Engineer: The target is the ribosome maturation factor RimM from Clostridia, with this sequence: MEQFLKIGLIINTHGLKGELKVNPQTDNIDRFKKLKRVYIAGEEKQVEGCKFLNDKVVLKIQGIDGIEIANKYRNKYIEVKREDAVELPEGRYYVADIIGCKVLDEDGNYLGKVKEVIHTKNNDVYWVEGKKELLIPVLKTIVVKIDIENEEIIIKPVKTWLLE

The starting minibinder is: QNEEEYEDLFEAFVYMLRKKGLAENIPFEFFSDENFEANYQVFLFASKEEFRKRMPFLSDEVFKRIWKELQDFRKLLKALRELKKNQ

This is the structural model for those sequences.
Amino acid sequence: MEQFLKIGLIINTHGLKGELKVNPQTDNIDRFKKLKRVYIAGEEKQVEGCKFLNDKVVLKIQGIDGIEIANKYRNKYIEVKREDAVELPEGRYYVADIIGCKVLDEDGNYLGKVKEVIHTKNNDVYWVEGKKELLIPVLKTIVVKIDIENEEIIIKPVKTWLLE
Amino acid sequence: QNEEEYEDLFEAFVYMLRKKGLAENIPFEFFSDENFEANYQVFLFASKEEFRKRMPFLSDEVFKRIWKELQDFRKLLKALRELKKNQ
Repeated sequence: MEQFLKIGLIINTHGLKGELKVNPQTDNIDRFKKLKRVYIAGEEKQVEGCKFLNDKVVLKIQGIDGIEIANKYRNKYIEVKREDAVELPEGRYYVADIIGCKVLDEDGNYLGKVKEVIHTKNNDVYWVEGKKELLIPVLKTIVVKIDIENEEIIIKPVKTWLLE
Repeated sequence: QNEEEYEDLFEAFVYMLRKKGLAENIPFEFFSDENFEANYQVFLFASKEEFRKRMPFLSDEVFKRIWKELQDFRKLLKALRELKKNQ
């Protein structure tokens, strides 16, 4: 397992004082309240404040004090060490454990590997990179099995897409 | 019913365009929550000509790449709808 876990993507600045608007990449967004240190672009940063705005997290990071500086961090990941990670409830997964998993359908057709997990308003979406790019909403009606130990994810067949 | 799924997939599609560097010249407010419904309808249903008219700020090269990605995205949405109807 990797030593660092991606827990959010910085998607924008927030306010005039250098806050960062973060799209969470974990189901447990309350964990952001407890974070004291994070890593951005491999550099350790100290978290000075955390607040929530709808389904997004707004972080104040020590030393990032204005919009111009904050804007340089757009599209960078917020990471934590695995030792600082909170244990997840059953049926929940860290993004780092999902990325790289093989994706197959129930008929055994290989569809690709998970390139990224995209956190969206209602459900996560797996961005699967293979012969074609595939965006799979993480729903019980579509995702049949997630096997982290074997690095495999099984989905329902998407036959009409595959045939074209 | 499937509207939440479509919202999530549209958000993911926009994210994918951004990661591919195809959204740099699209105005910030184009993807705002206030414009979501209008932009959603354009992305899913507009003809190539209507979509081009809505995106005058894109170079022809970038537009061509986005249109190609959008066709694949529309095919995926159709396939997922068929999957759910058969369950």

Analyst: All structures and outcomes here are computed predictions, not laboratory measurements.

Engineer: Step one is K75I. The binder's K75, on helix 4, only grazes the target's W161 and E164. What happens?

Analyst: Predicted binding is essentially unchanged. I75 brushes the target's K132 and T160, probably trading one marginal contact for another. The starting design remains the template.

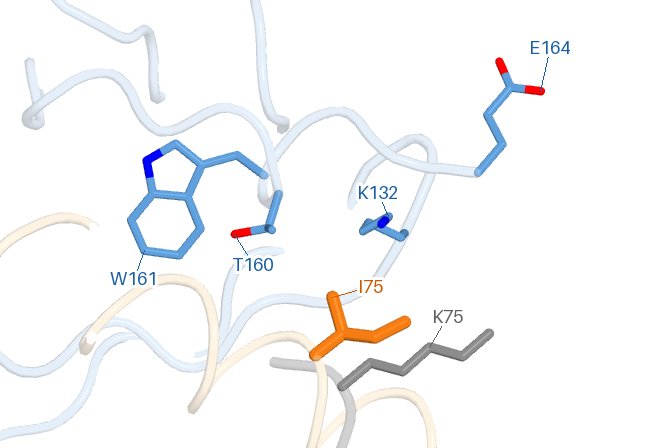
K75I near the target's K132, T160, W161 and E164, with the old side chain gray, the new one orange and target residues blue. These views use one predicted model apiece and draw its polar contacts as dashes; the text goes by what most predictions agree on, which may be fewer bonds.

Engineer: What about E11M+A12I, on helix 1? E11 lies against the target's T120 and hydrogen-bonds to the K121 backbone, while A12 sits against I118 and V125.

Analyst: Predicted affinity decreases sharply, and the pair is dropped. No reliable complex emerges. A branched isoleucine may not fit where alanine does, but the two changes cannot be separated here.

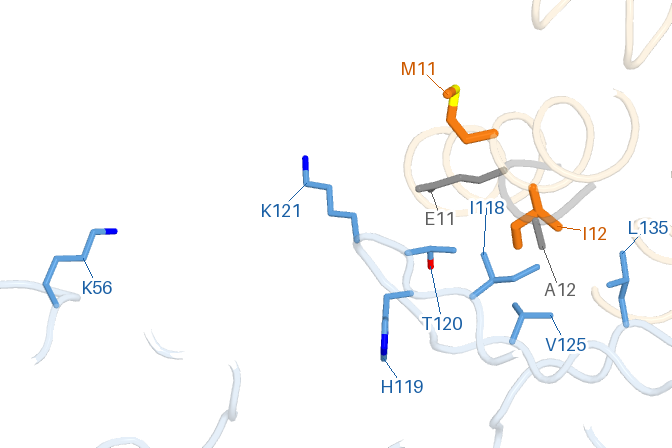
E11M and A12I with the target's I118, T120, K121 and V125.

Engineer: And K20Q? The binder's K20, on helix 1, forms a salt bridge with the target's E133.

Analyst: The calculation is indifferent, so the template stays. Q20 rests against the target's W127, which may make up for the lost charge pair.

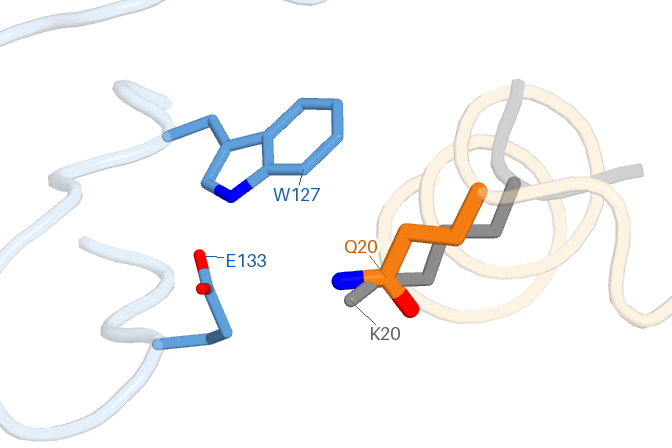
K20Q with the target's W127 and E133.

Engineer: Next is K19R+L83I. On helix 1, K19 pairs with the target's E116 and lies against W127. On helix 4, L83 touches the target's K156.

Analyst: Predicted affinity increases, and this becomes the template. R19 keeps both of the lysine's interactions, while I83 meets the target's I142 as well as K156. Better nonpolar packing could explain it, as could arginine's broader charged group. Neither change is tested alone.

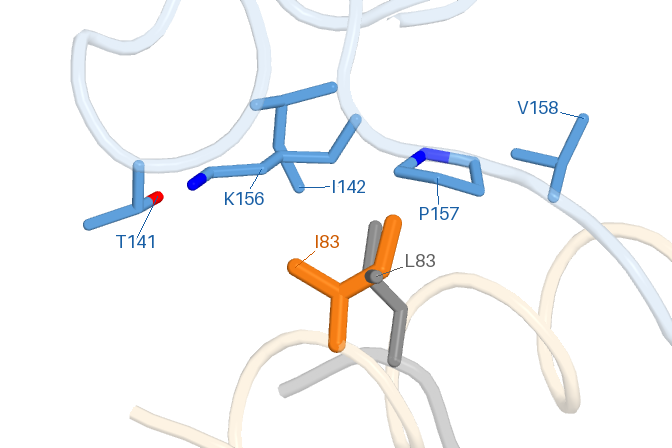
L83I with the target's I142, K156 and V158.

Engineer: How does A23L+K75I+L76S+L80T fare? A23, in a loop, has no lasting target contact. On helix 4, K75 now pairs with the target's E164 and sits near the like-charged K132. L76 touches L134, L135 and W161, and L80 touches P137 and I142.

Analyst: The set is computed to be favorable and joins the template. S76 hydrogen-bonds to the backbone of the target's L135, I75 lies against K132, T160 and L163, and T80 retains I142. L23 still makes no lasting contact. Smaller side chains may let helix 4 settle closer, with serine satisfying an exposed backbone group. K75I did little alone earlier, but no single change can take the credit.

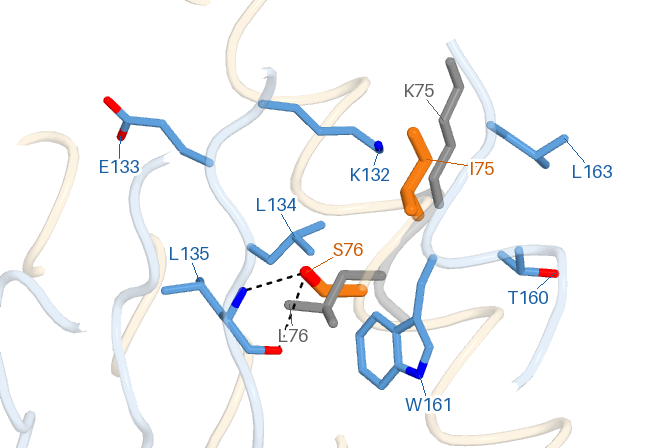
K75I and L76S, with the old binder laid onto the new pose, beside the target's K132, L135, T160 and L163.

Engineer: Take E4R+L9I+A12M+E82F. On helix 1, E4 touches the target's N122, L9 touches L135 and P137, and A12 touches I118, V125 and L135. On helix 4, E82 hydrogen-bonds to the target's T160.

Analyst: The calculation strongly disfavors it, and it is discarded. There is no trustworthy pose to inspect. Both sets that enlarge A12 fare this way, which suggests a tight space, though other changes accompany it each time.

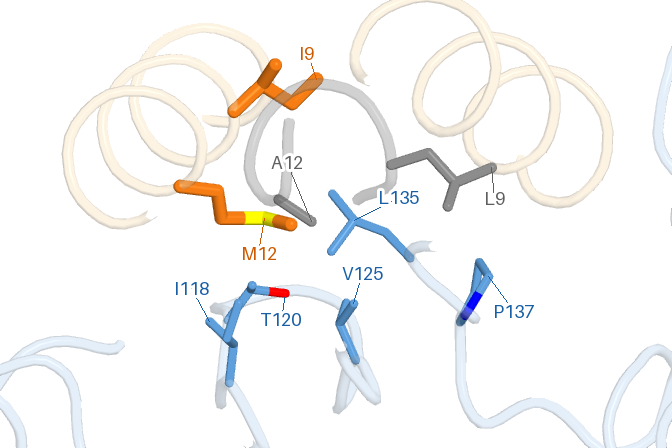
L9I and A12M with the target's I118, V125, L135 and P137.

Engineer: What does E4K+Y15E do? E4 touches the target's N122. Y15, on helix 1, lies against the target's L9, E116, I118 and W127, and hydrogen-bonds to E116.

Analyst: Predicted binding holds about level, and the template stands. K4 still touches N122, while E15 keeps only I118. The contacts don't explain why losing so much aromatic packing costs so little.

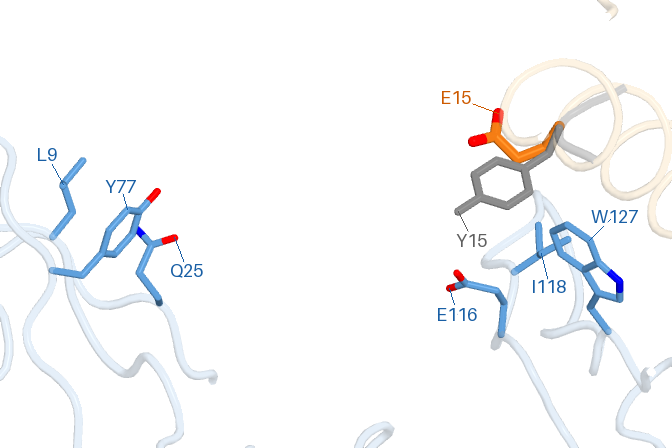
Y15E with the target's L9, E116, I118 and W127.

Engineer: Consider D8H+M16I+R19D+F73V. On helix 1, D8 hydrogen-bonds to the target's T120, N122 and N123. M16 and R19 lie against W127, and R19 also bonds to Y77 and E116. F73, on helix 4, touches the target's L135.

Analyst: Predicted binding is greatly reduced, so none of it is kept. The complex can no longer be modelled with confidence. Histidine may crowd the target's loop, and D19 would put an acid near E116, but any of the four could contribute.

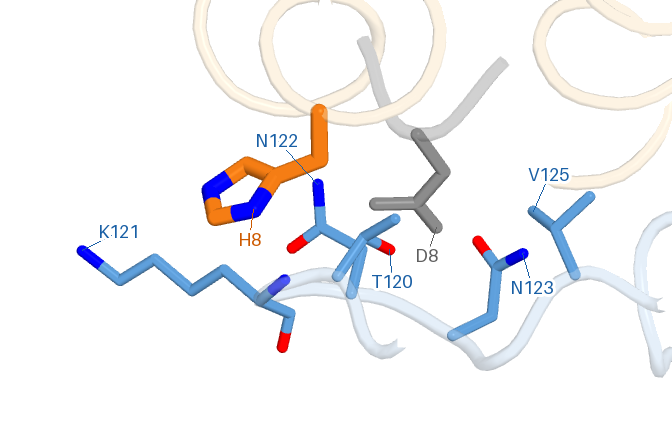
D8H with the target's T120, K121, N122 and N123.

Engineer: What about E11A alone? In this template, E11 pairs with the target's K56, sits near the acidic D55, and contacts T120 and the K121 backbone.

Analyst: Predicted affinity hardly moves, and the template keeps E11. A11 just skims T120. Attraction to K56 and repulsion from D55 may roughly cancel. This tolerance also points suspicion toward A12I in step two, although methionine is not tested alone.

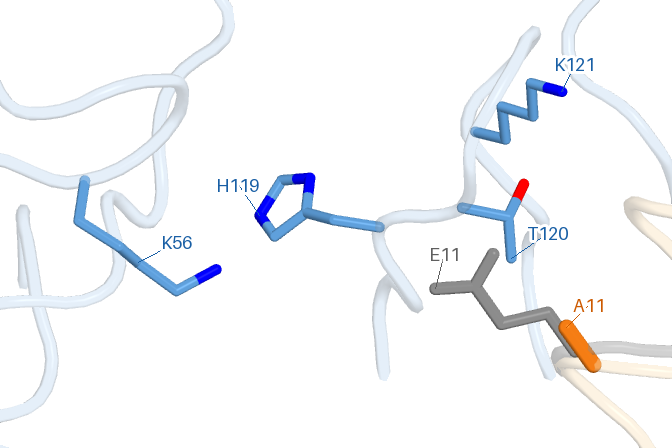
E11A with the target's K56, T120 and K121.

Engineer: And E7K? The binder's E7, on helix 1, makes only glancing contact with the target's K121 and N122.

Analyst: The change is computed to be about neutral and is not adopted. K7 has no persistent target contact, so this position is probably peripheral enough to accept either charge.

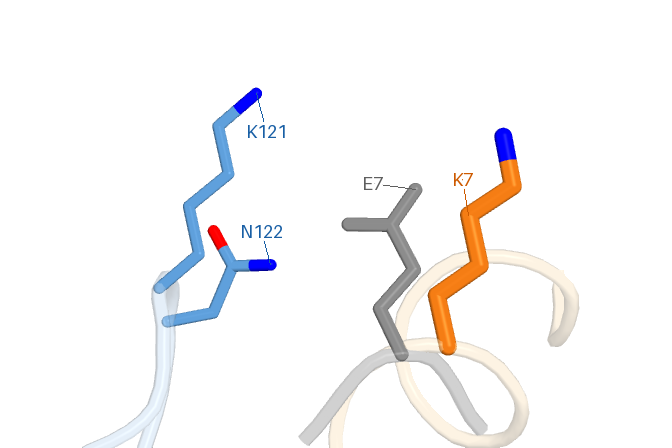
E7K with the target's K121 and N122.

Engineer: The next step is E69L, on helix 4. The binder's E69 sits close to the target's E133, another acid.

Analyst: Predicted binding is improved, and L69 enters the template. The leucine rests against E133, and the binder's K20 now also touches the target's W127. The gain likely comes from removing charge repulsion while adding nonpolar contact with the glutamate's carbon chain.

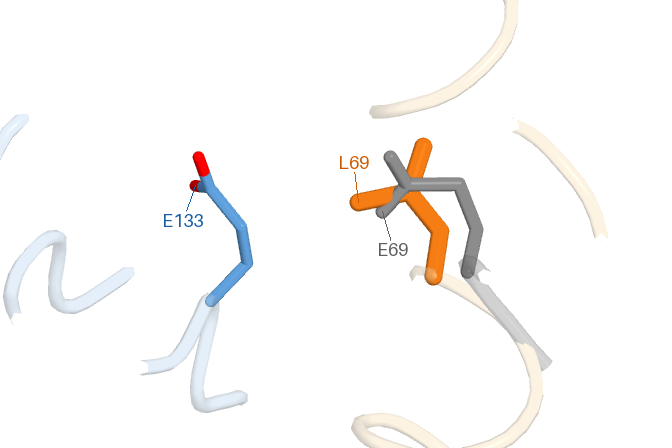
E69L with the target's E133.

Engineer: How about E7Q+D8S+K20G+D72Y? E7 now bonds to the target's K121 and N122, and D8 to T120, N122, N123 and that loop's backbone. K20 contacts W127 and E133. D72, on helix 4, lies against K132 and E133 and bonds to the E133 backbone.

Analyst: The calculation shows no clear preference, so the template stays. S8 keeps hydrogen bonds to the target's T120 and N123, and Y72 still covers K132 and E133. Q7 only grazes N122, and G20 loses contact. A small polar residue seems able to stand in for D8, though compensation among the changes is possible.

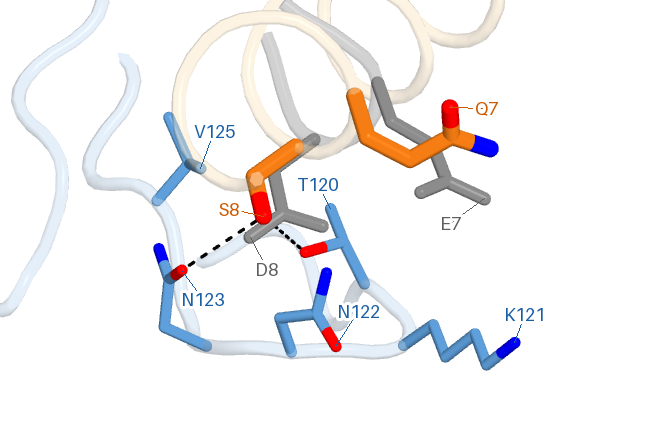
E7Q and D8S with the target's T120, K121, N122 and N123.

Engineer: What of L70V+K84M, both on helix 4? L70 has no regular target contact, and K84 only brushes the target's L139 and T141.

Analyst: Predicted affinity stays about the same, and the pair is left out. M84 settles against the target's L139 and I142, while V70 stays off the interface. Added packing at this edge appears to bring little.

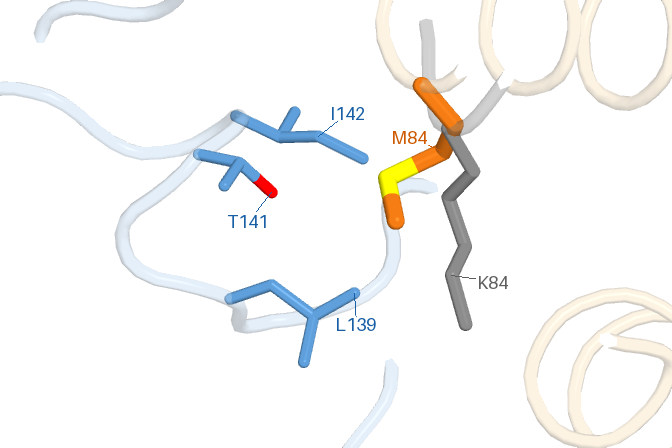
K84M with the target's L139, T141 and I142.

Engineer: And L9Y? The binder's L9 nestles against the target's V125, L135 and P137.

Analyst: It is computed to be unfavorable, so leucine stays. Y9 keeps L135 and P137 but loses V125. A rigid ring with a polar tip probably fits this nonpolar patch less well.

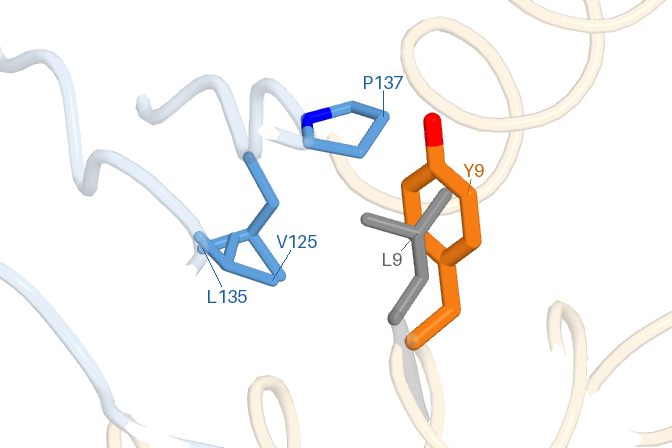
L9Y with the target's V125, L135 and P137.

Engineer: Take E5D+D72S+A79E+I83K. E5, on helix 1, grazes the target's L139, and D72 contacts K132 and E133. On helix 4, A79 sits against the target's T160 and W161, and I83 against I142, K156, V158 and W161.

Analyst: Predicted affinity decreases, and the template is retained. D5 still grazes L139, and S72 keeps only the bond to the E133 backbone. E79 hydrogen-bonds to T160 and K83 to the P157 backbone, but both lose W161. Charges on this largely nonpolar patch may be costly, especially a lysine beside the target's K156. The lost packing at position 72 could also matter.

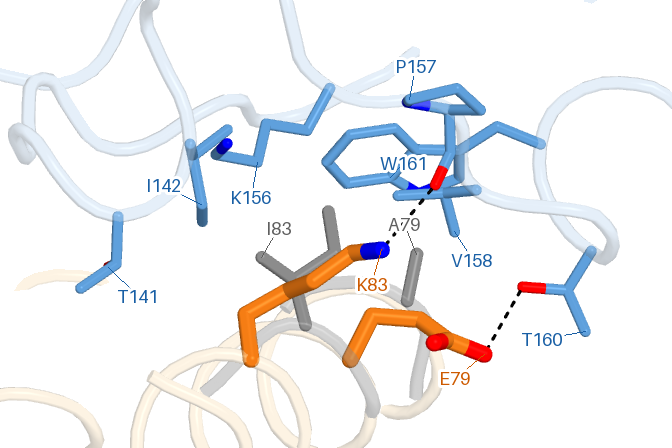
A79E and I83K with the target's I142, K156, V158, T160 and W161.

Engineer: What happens with E4R+E11S+R18N+A79D? E4 touches the target's N122, and E11 contacts K56, T120 and K121. R18, on helix 1, skims the target's I11 and N75, and A79 rests against T160 and W161.

Analyst: The calculation disfavors this set, and it is not kept. R4 still touches N122, S11 keeps T120, and N18 skims N75. D79 hydrogen-bonds to T160 and W161, but the binder's K78 and E82 lose their hold on T160. Both sets with an acid at 79 lose ground, so shedding water from that charge may cost more than the new bonds repay. Neither set isolates it.

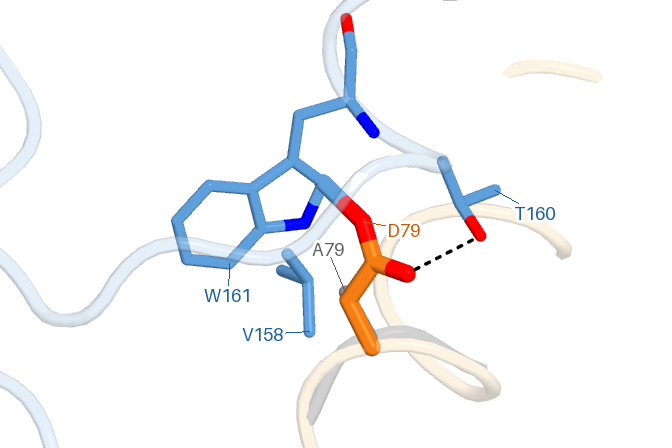
A79D with the target's V158, T160 and W161.

Engineer: Which design is best overall?

Analyst: The template from step eleven, carrying K19R+A23L+E69L+K75I+L76S+L80T+L83I. Its predicted binding is greatly improved over the start, and its interface is modelled with confidence. Its sequence is: QNEEEYEDLFEAFVYMLRRKGLLENIPFEFFSDENFEANYQVFLFASKEEFRKRMPFLSDEVFKRIWKLLQDFRISLKATREIKKNQ

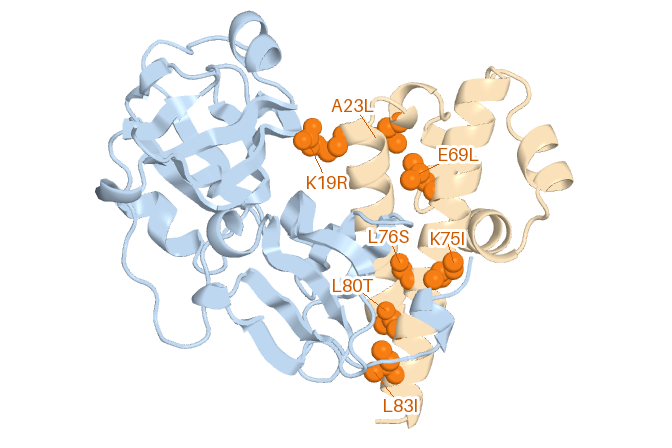
The final complex, with the target pale blue, the binder pale orange and side chains that differ from the start as orange spheres.

Engineer: So what does this target want from a binder?

Analyst: The predictions favor an interface carried by helices 1 and 4. On helix 1, they favor leucine over tyrosine at 9 and, apparently, a small alanine at 12, against the target's patch of I118, V125, L135 and P137. A compact hydrogen-bonding residue at 8 suits the target's T120 to N123 loop, and a positive one at 19 suits E116. Binder positions 4, 7, 11, 15 and 20 tolerate the substitutions seen in the neutral steps.

On helix 4, the clearest preference is leucine rather than glutamate at 69, beside the target's E133. The favored combinations also have isoleucine at 75, serine at 76 bonding to the target's L135 backbone, threonine at 80, and nonpolar residues at 79 and 83 against W161.

The predictions argue against an acid at 69 and, less certainly because the changes come in groups, against bulk at 12, histidine at 8, an acid at 19, and charges at 79 or 83.